Mutating a nanobody against an alphaproteobacterial NAD(P)H oxidoreductase

The site on this NAD(P)H oxidoreductase from Alphaproteobacteria posed a mixed chemical problem. Nonpolar side chains lay beside charged and polar ones, across a helix, neighbouring strands and a glycine-rich tail. A binder had to cover the greasy surface while finding partners for the polar groups it took out of water.

The target sequence was: MRASNRGAMMTPKALILFAHPDEDGSSAGASLLNRIEGEPDIEVRRLYDLYPDFNVDVEVEQAAWEAADVIVLQHPFYWYSSPALLKEYLDVVLEHNWAYGTEGKALAGKSLLTVTTAASREENYRPDGYNKFPVETLLLPFEATANLCSMTYEKPVVVYDADRIELEALTAAGEGYVQTLRHLLARHAGGEGAAQ

The starting binder, a 116-residue nanobody, was: EVKLVESGGGLVQPGGSLRLSCAASGSISSFDFVGWYRQTPGKQRDLVADINSDGSILYGDSVKGRFTISRDNTKNTVYLQMNSLKPEDTAVYYCYGFVLFTPAYWGQGTQVTVSS

In silico complex, binder last:
Amino acid sequence: MRASNRGAMMTPKALILFAHPDEDGSSAGASLLNRIEGEPDIEVRRLYDLYPDFNVDVEVEQAAWEAADVIVLQHPFYWYSSPALLKEYLDVVLEHNWAYGTEGKALAGKSLLTVTTAASREENYRPDGYNKFPVETLLLPFEATANLCSMTYEKPVVVYDADRIELEALTAAGEGYVQTLRHLLARHAGGEGAAQ
Amino acid sequence: EVKLVESGGGLVQPGGSLRLSCAASGSISSFDFVGWYRQTPGKQRDLVADINSDGSILYGDSVKGRFTISRDNTKNTVYLQMNSLKPEDTAVYYCYGFVLFTPAYWGQGTQVTVSS
């Protein structure tokens, strides 16, 4: 397993952890991933493809986190949270004295971004809506996780009405995904090469 | 359609100061990031400074300690106070506003020239 070298560490990278059980789907999440795959400095890990049996390779995953400056948790919104594998993944990868604790500084200063696709409409996630809470409120455990790991928690991105989203809007969201990752990487690069 | 209009650029001697303003046609509190980039001919735009929605500020390494970014949400205006200016700060300065997953909004730019 190659350790990072100086040249690789000087170029910011993004790691996309895609946790979607339905890999066959033409889901909005898969379409968003298709737009960013192949972009320089972005690594995508499809967790349900890698770990269909929930046996996460902690060392491999920790190395991927260490190599990245921006970590993205991309998942559908299941039962007001994430799919089960993402929870198991975080439980075993974010070890004491690696991610948090007295000696746990591996993630310090990295950005954590959640990209959540919700099947329901945005108005249902309001105090006066069917679900009573904004999705961002229901995702607060990820903010707490980022804080414990000394990460910068980025404002969550929610793609609403994901099963019905129009092609034009989905295409625009994909372009926005690229621009978001480039901007976050630029902030980790101290400003160089960020624009456009 | 949100419009950003910069002002305050000009010619200044090394060691001098300038204050840039960026007026927005809409609410700047709705942006996830708002701030300033600069570009010299033949180079990519570099991030100078920005403010995220929680108020956190980032400065580019070359301007830290000399530049101060601020905003006034009631006037929908972002400011860049530039002190101790150097010839290397000569560039077109662009205001920008950015919502995650959307294209950034850019001003037309204002020229800052630092020369004796």

All structures and binding effects here were computed, and confirming them would take experiments. Residues were numbered sequentially along each chain, without an antibody numbering scheme.

In the starting model, the binder's CDR3 loop laid Tyr96, Phe98, Leu100 and Phe101 against the target's helix and strands. CDR1 contributed Asp32 and Phe33, CDR2 contributed Asp50 and Leu58, and the framework added Tyr37, Asp46 and Leu47. This design served as the current lead until a variant bettered it.

After Phe101Thr, the binder was predicted to hold the target more loosely than the current lead did. The phenyl ring had rested against target Val115, Val157, Ala173, Gly176 and Tyr177, while the residue's backbone hydrogen-bonded to target Thr180. The variant could not be placed reliably, but a small, polar threonine probably left much of that nonpolar patch uncovered.

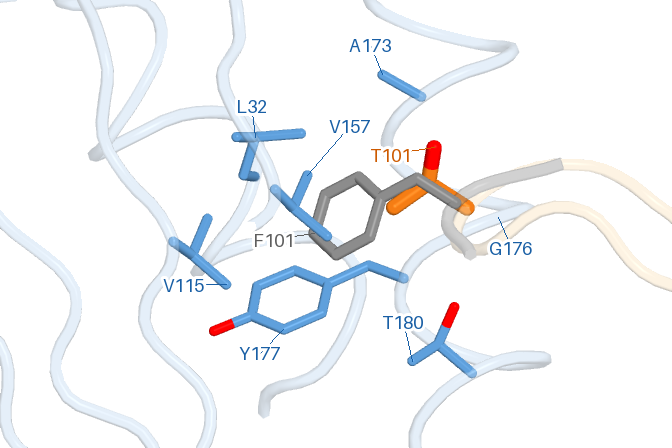
Phe101Thr is overlaid on the earlier pose, with the old side chain gray, the new one orange, and target residues including Val115, Val157 and Tyr177 blue. Here and below, any dashes link polar atoms that lie close in one sampled model; the discussion ignores those that don't recur across predictions.

In the calculations, Phe98Tyr with Phe101Leu appeared to compromise binding severely. Binder Phe98 had lain against target Gln179, Thr180 and His183. Tyrosine added a hydroxyl there, while leucine kept position 101 nonpolar but removed its ring. No dependable structure emerged, and the loss could not be assigned to either mutation.

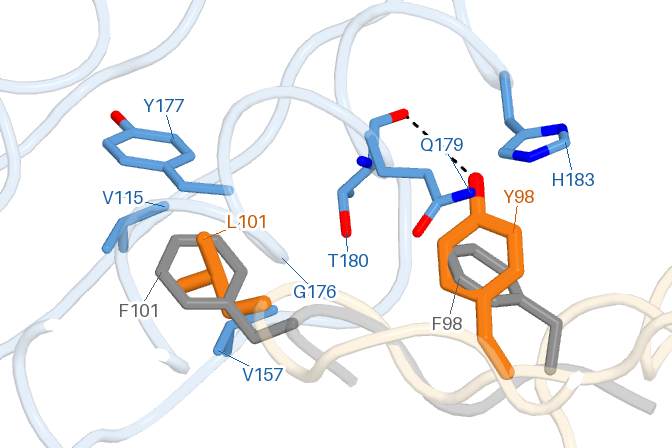
Phe98Tyr and Phe101Leu are shown with target Val115, Val157, Tyr177, Gln179 and His183.

The Phe33Tyr variant was expected to bind about as well as the current lead. Its ring kept the contacts with target His183, Leu184 and Arg187, and it gained a hydrogen bond to target Glu154. That bond may only have repaid the cost of taking both groups out of water. The mutation was not carried forward.

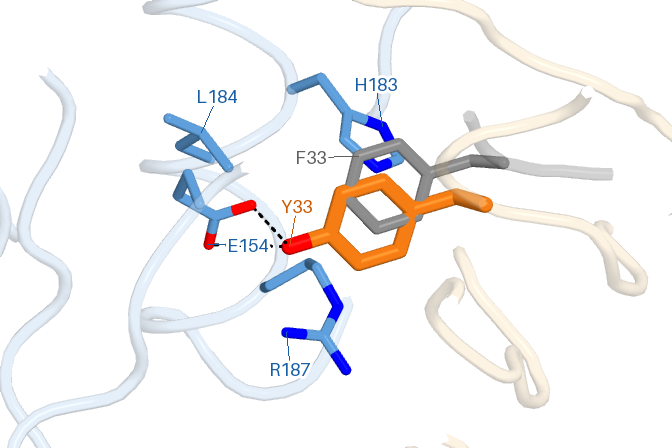
Phe33Tyr is shown with target Glu154, His183, Leu184 and Arg187.

After Tyr96Leu and Phe101Val, the modelled grip on the target was far looser than the current lead's. Binder Tyr96 had touched target His183, so aromatic rings were removed from separate parts of the interface. Lost surface contact was a plausible cause, although the new side chains could not be located with confidence.

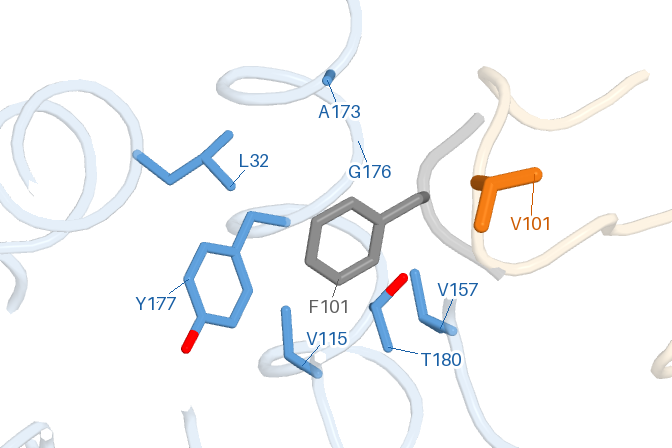
Phe101Val is overlaid on the earlier pose near target Val115, Val157 and Tyr177.

By the computed estimate, Asp32Glu with Phe98Met appeared neutral. Binder Asp32 had formed a salt bridge with target Lys155, whereas the longer glutamate merely leaned on that lysine and approached the like charge of target Glu154. Methionine kept contact with target Gln179 and His183 but lost Thr180. Binder Tyr37 and Leu47 settled against His183, and binder Phe101 left target Gly176. Gains and losses may have cancelled, and neither mutation was kept.

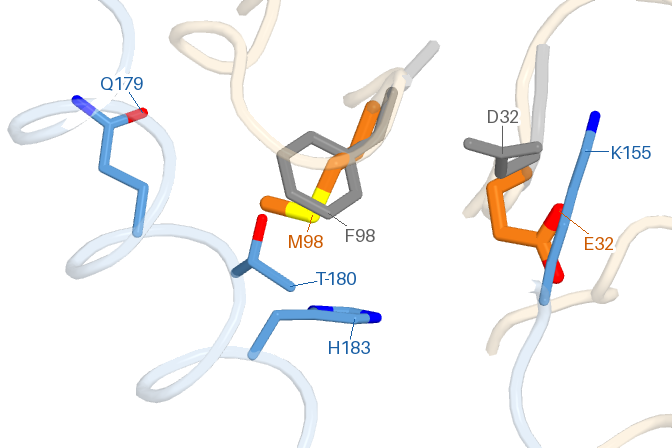
Asp32Glu and Phe98Met are shown with target Lys155, Gln179, Thr180 and His183.

The variant with Phe33Glu and Phe98Thr was predicted to bind far less tightly than the current lead. Both original rings had touched target His183. Replacing them with a carboxylate and a small alcohol probably stripped nonpolar cover from the helix, though the model gave no trustworthy arrangement to check.

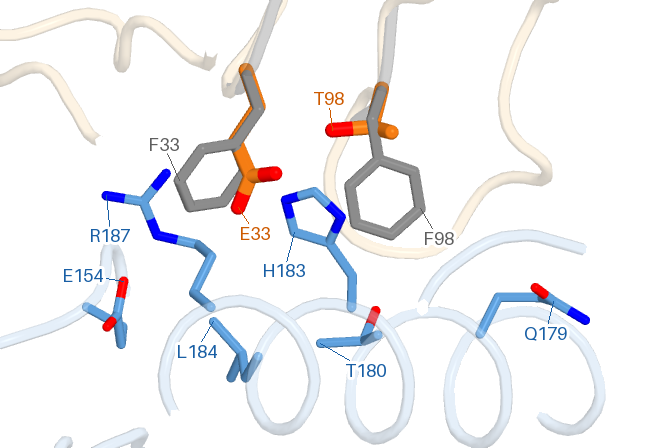
Phe33Glu and Phe98Thr are overlaid on the earlier pose near target Thr180, His183, Leu184 and Arg187.

After Asp50Glu and Leu100Met, the binder was expected to hold on more loosely than the current lead. Binder Asp50 had hydrogen-bonded to target His183 and formed a salt bridge with Arg187, while binder Leu100 had touched target Lys155, Val157 and Thr180. Both replacements kept the general chemistry but lengthened the side chain, suggesting a problem of fit. Their placement remained uncertain.

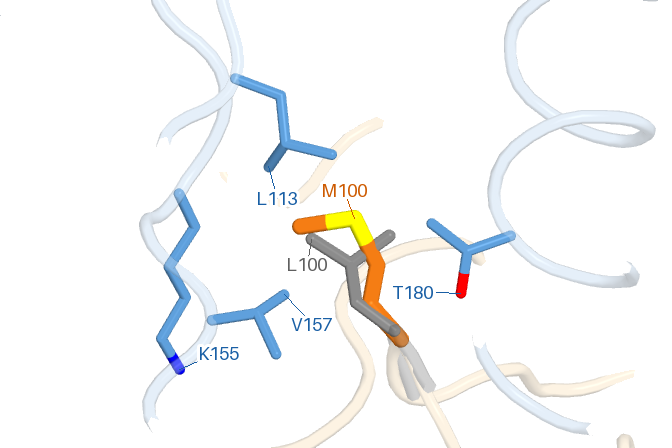
Leu100Met is shown with target Leu113, Lys155, Val157 and Thr180.

In the modelling, Asp32Thr with Asp50Phe appeared to weaken binding greatly. The pair removed the acidic partners of target Lys155 and Arg187 and put a bulky ring at a polar contact. Lost charge pairing was a reasonable inference, but no reliable complex was available to support it.

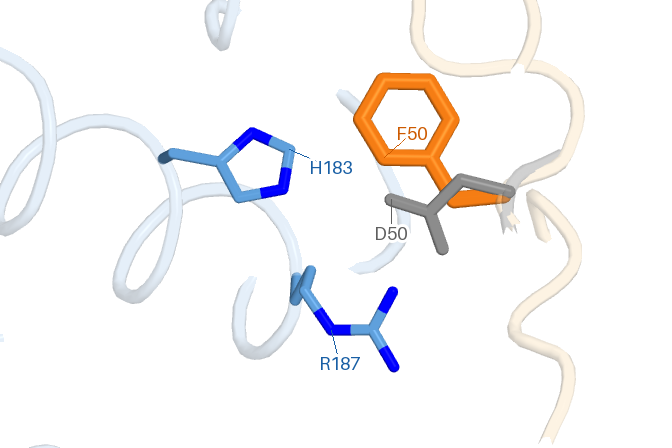
Asp50Phe is overlaid on the earlier pose beside target His183 and Arg187.

The variant with Asp50Glu and Phe101Arg was computed to bind far less tightly than the current lead. Its binding geometry was unresolved. In the earlier arrangement, arginine would have brought a charge onto the nonpolar patch around target Val157, and glutamate might have overreached target His183 and Arg187.

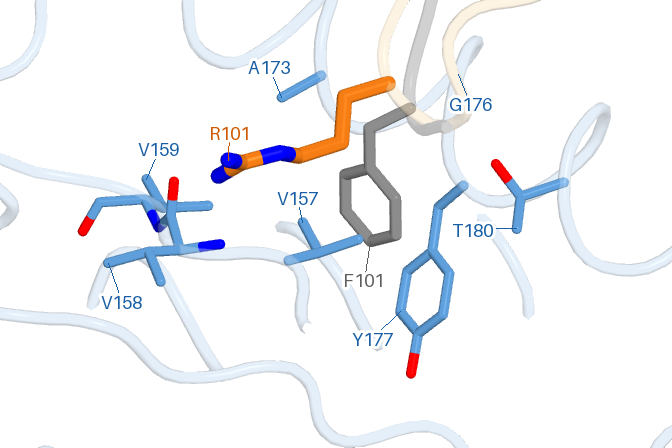
Phe101Arg is overlaid on the earlier pose near target Val157, Val159, Ala173 and Tyr177.

After Phe98Lys and Ala104Pro, the predicted hold was far looser than the current lead's. Lysine put a positive charge where a ring had covered target Gln179, Thr180 and His183. Binder Ala104 had made no consistent contact with the target, and proline restricted the backbone there. Burying the lysine may have been costly, but the complex was too uncertain to confirm this, and the two effects could not be separated.

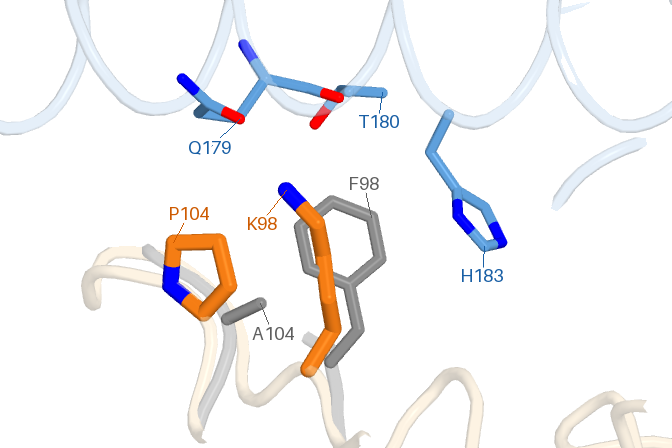
Phe98Lys and Ala104Pro are overlaid on the earlier pose near target Gln179, Thr180 and His183.

According to the calculations, Asp50Gln alone appeared to compromise binding heavily. Glutamine could still make hydrogen bonds, but it was longer and had no charge to pair with target Arg187. Although no convincing pose emerged, this single mutation suggested that aspartate's charge, its short reach, or both mattered.

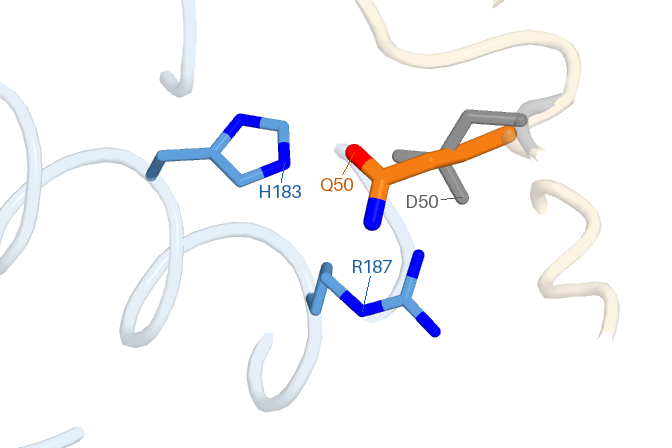
Asp50Gln is overlaid on the earlier pose beside target His183 and Arg187.

The variant with Phe98Leu and Leu100Ile was expected to bind far more tightly than the current lead. Leucine at 98 kept target His183 but gave up Gln179 and Thr180, and isoleucine at 100 kept target Lys155 and Thr180 but gave up Val157. Binder Phe101 also lost target Gly176. In exchange, binder Tyr37 and Leu47 closed against target His183, as they had in the variant with methionine at 98. A less bulky residue there may have let the framework sit closer to the helix, though neither mutation was tried alone. Both were carried forward into the current lead.

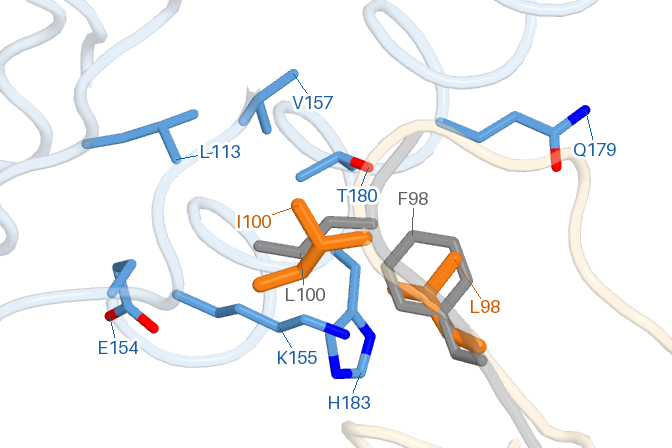
Phe98Leu and Leu100Ile are shown with target Lys155, Val157, Gln179, Thr180 and His183.

After Leu98Phe and Thr102Gln, the binder was modelled as holding the target far more loosely than the current lead did. The restored ring regained target Gln179 and Thr180, and binder Phe101 regained target Gly176. However, binder Tyr37 and Leu47 no longer pressed against target His183, and Leu47 also lost target Ala186. Position 102 only grazed the target, at Gly176 and Thr180 as threonine and at Gly176 and Gln179 as glutamine. This fitted the idea that a ring at 98 held the framework away, although the glutamine could have contributed. The current lead stayed as it was.

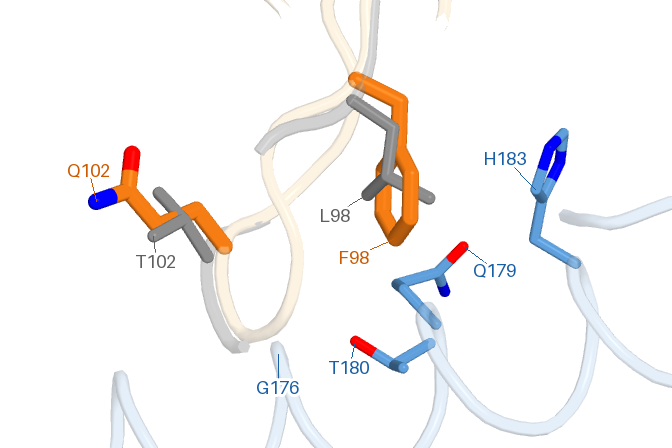
Leu98Phe and Thr102Gln are shown with target Gly176, Gln179, Thr180 and His183.

In the prediction, Asp32Tyr appeared to impair binding sharply. Tyrosine lay along target Lys155 and hydrogen-bonded to its backbone and to target Glu154. The salt bridge to Lys155 was gone, however, and binder Ile100 lost its contact with that lysine. The new hydrogen bonds apparently did not make up for these losses, and the bulky ring may have disturbed its neighbour. Aspartate was retained.

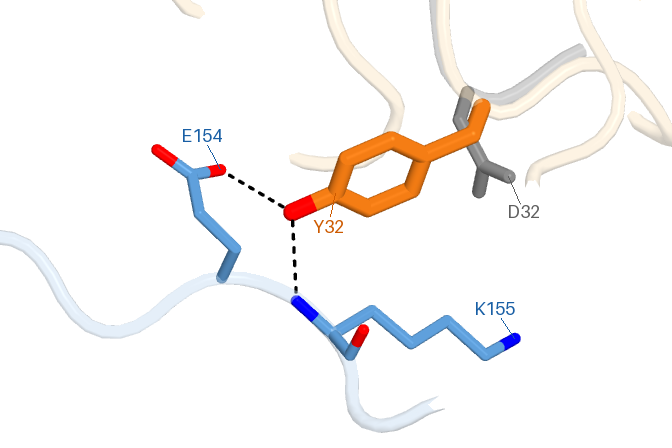
Asp32Tyr is shown with target Glu154 and Lys155.

The Leu58Phe variant was predicted to bind far more tightly than the current lead. Leucine had touched only target Arg187, whereas phenylalanine also reached Gly190 and Gly191 in the target's tail. Glycine leaves the backbone exposed, which offers a flat ring a surface to lie on. Nearby, binder Leu47 gained contact and a backbone-to-backbone hydrogen bond with target Gly191, and binder Asp46 recovered a hydrogen bond to the backbone of target Gly193. The ring seemed to help settle the tail against the framework, and this variant became the current lead.

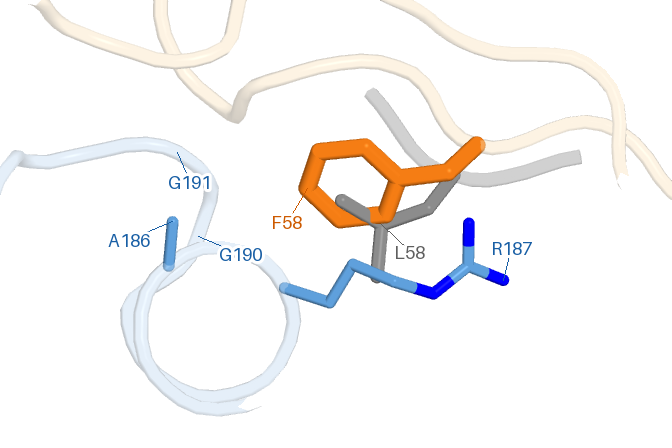
Leu58Phe is shown with target Ala186, Arg187, Gly190 and Gly191.

After Ile100Leu and Ala104Pro, the computed hold was tighter than the current lead's. Leucine at 100 kept target Lys155 and Thr180 and reached Val157 again. The backbone of binder Ala104 had by now formed a hydrogen bond with target Gln179, and proline, which has no amide hydrogen, rested against that residue instead. Binder Phe101 lost target Ala173, and binder Pro103 lost target Ala172 and Glu175. Better cover of the strand, a stiffer loop, or both may have outweighed these losses, and both mutations were carried forward. The result also hinted that position 98 had driven the earlier outcomes in which Ala104Pro and Leu100Ile took part.

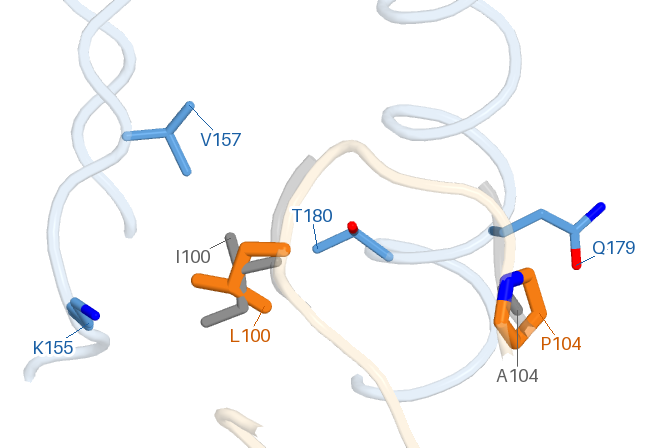
Ile100Leu and Ala104Pro are shown with target Lys155, Val157, Gln179 and Thr180.

By the modelled estimate, Ile57Thr with Phe58Leu appeared to compromise binding severely. Binder Ile57 had made no lasting contact with the target, while Phe58 had covered target Arg187, Gly190 and Gly191. The variant could not be positioned with any assurance. Removing the ring probably released the tail, in keeping with the earlier single mutation at 58, but threonine might also have altered CDR2. Neither mutation was kept.

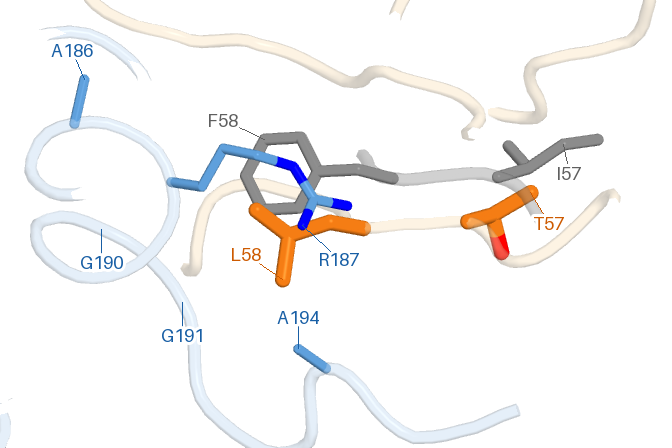
Ile57Thr and Phe58Leu are shown with target Ala186, Arg187, Gly190, Gly191 and Ala194.

The best design overall differed from the start by Leu58Phe, Phe98Leu and Ala104Pro, with position 100 back at leucine. It was predicted to bind far more tightly than the starting nanobody, and its interface was modelled with confidence. In that model, binder Gln44 touched target Ala195 and hydrogen-bonded to the backbone of target Gln196, while binder Asp61 paired its backbone with that of target Gly190.

Its sequence was: EVKLVESGGGLVQPGGSLRLSCAASGSISSFDFVGWYRQTPGKQRDLVADINSDGSIFYGDSVKGRFTISRDNTKNTVYLQMNSLKPEDTAVYYCYGLVLFTPPYWGQGTQVTVSS

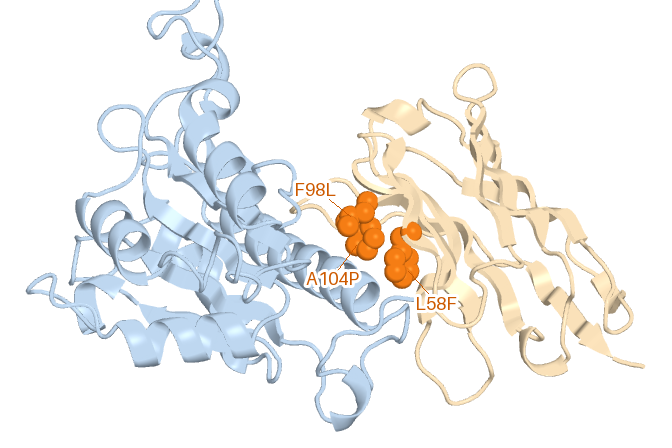
The whole final complex is shown with the target pale blue, the binder pale orange, and the side chains from Leu58Phe, Phe98Leu and Ala104Pro as orange spheres.

The predictions favored a binder that enclosed target His183 and Arg187. A short acidic side chain, Asp50, paired with both, while binder Phe33, Tyr37, Leu47 and Tyr96 supplied the surrounding cover, and tyrosine served about equally well at 33. The preferred designs had a medium-sized aliphatic residue, leucine, at 98, which seemed to leave room for the framework. On one flank, Leu100 and the ring of Phe101 covered the target's nonpolar strands, and Asp32 paired with target Lys155. On the other, a ring at 58 lay on the glycine-rich tail. Proline suited 104 when 98 and 100 were both leucine.

The predictions argued against threonine at 101, glutamine at 50 and tyrosine at 32, each of which was tried alone. Paired mutations more tentatively counted against other small or charged residues at 101, glutamate or phenylalanine at 50, an acid at 33, and aromatic, polar or charged residues at 98. Extra side-chain hydrogen bonds to target Glu154 brought no predicted gain, and the favored designs kept both salt bridges while fitting nonpolar side chains closely around them.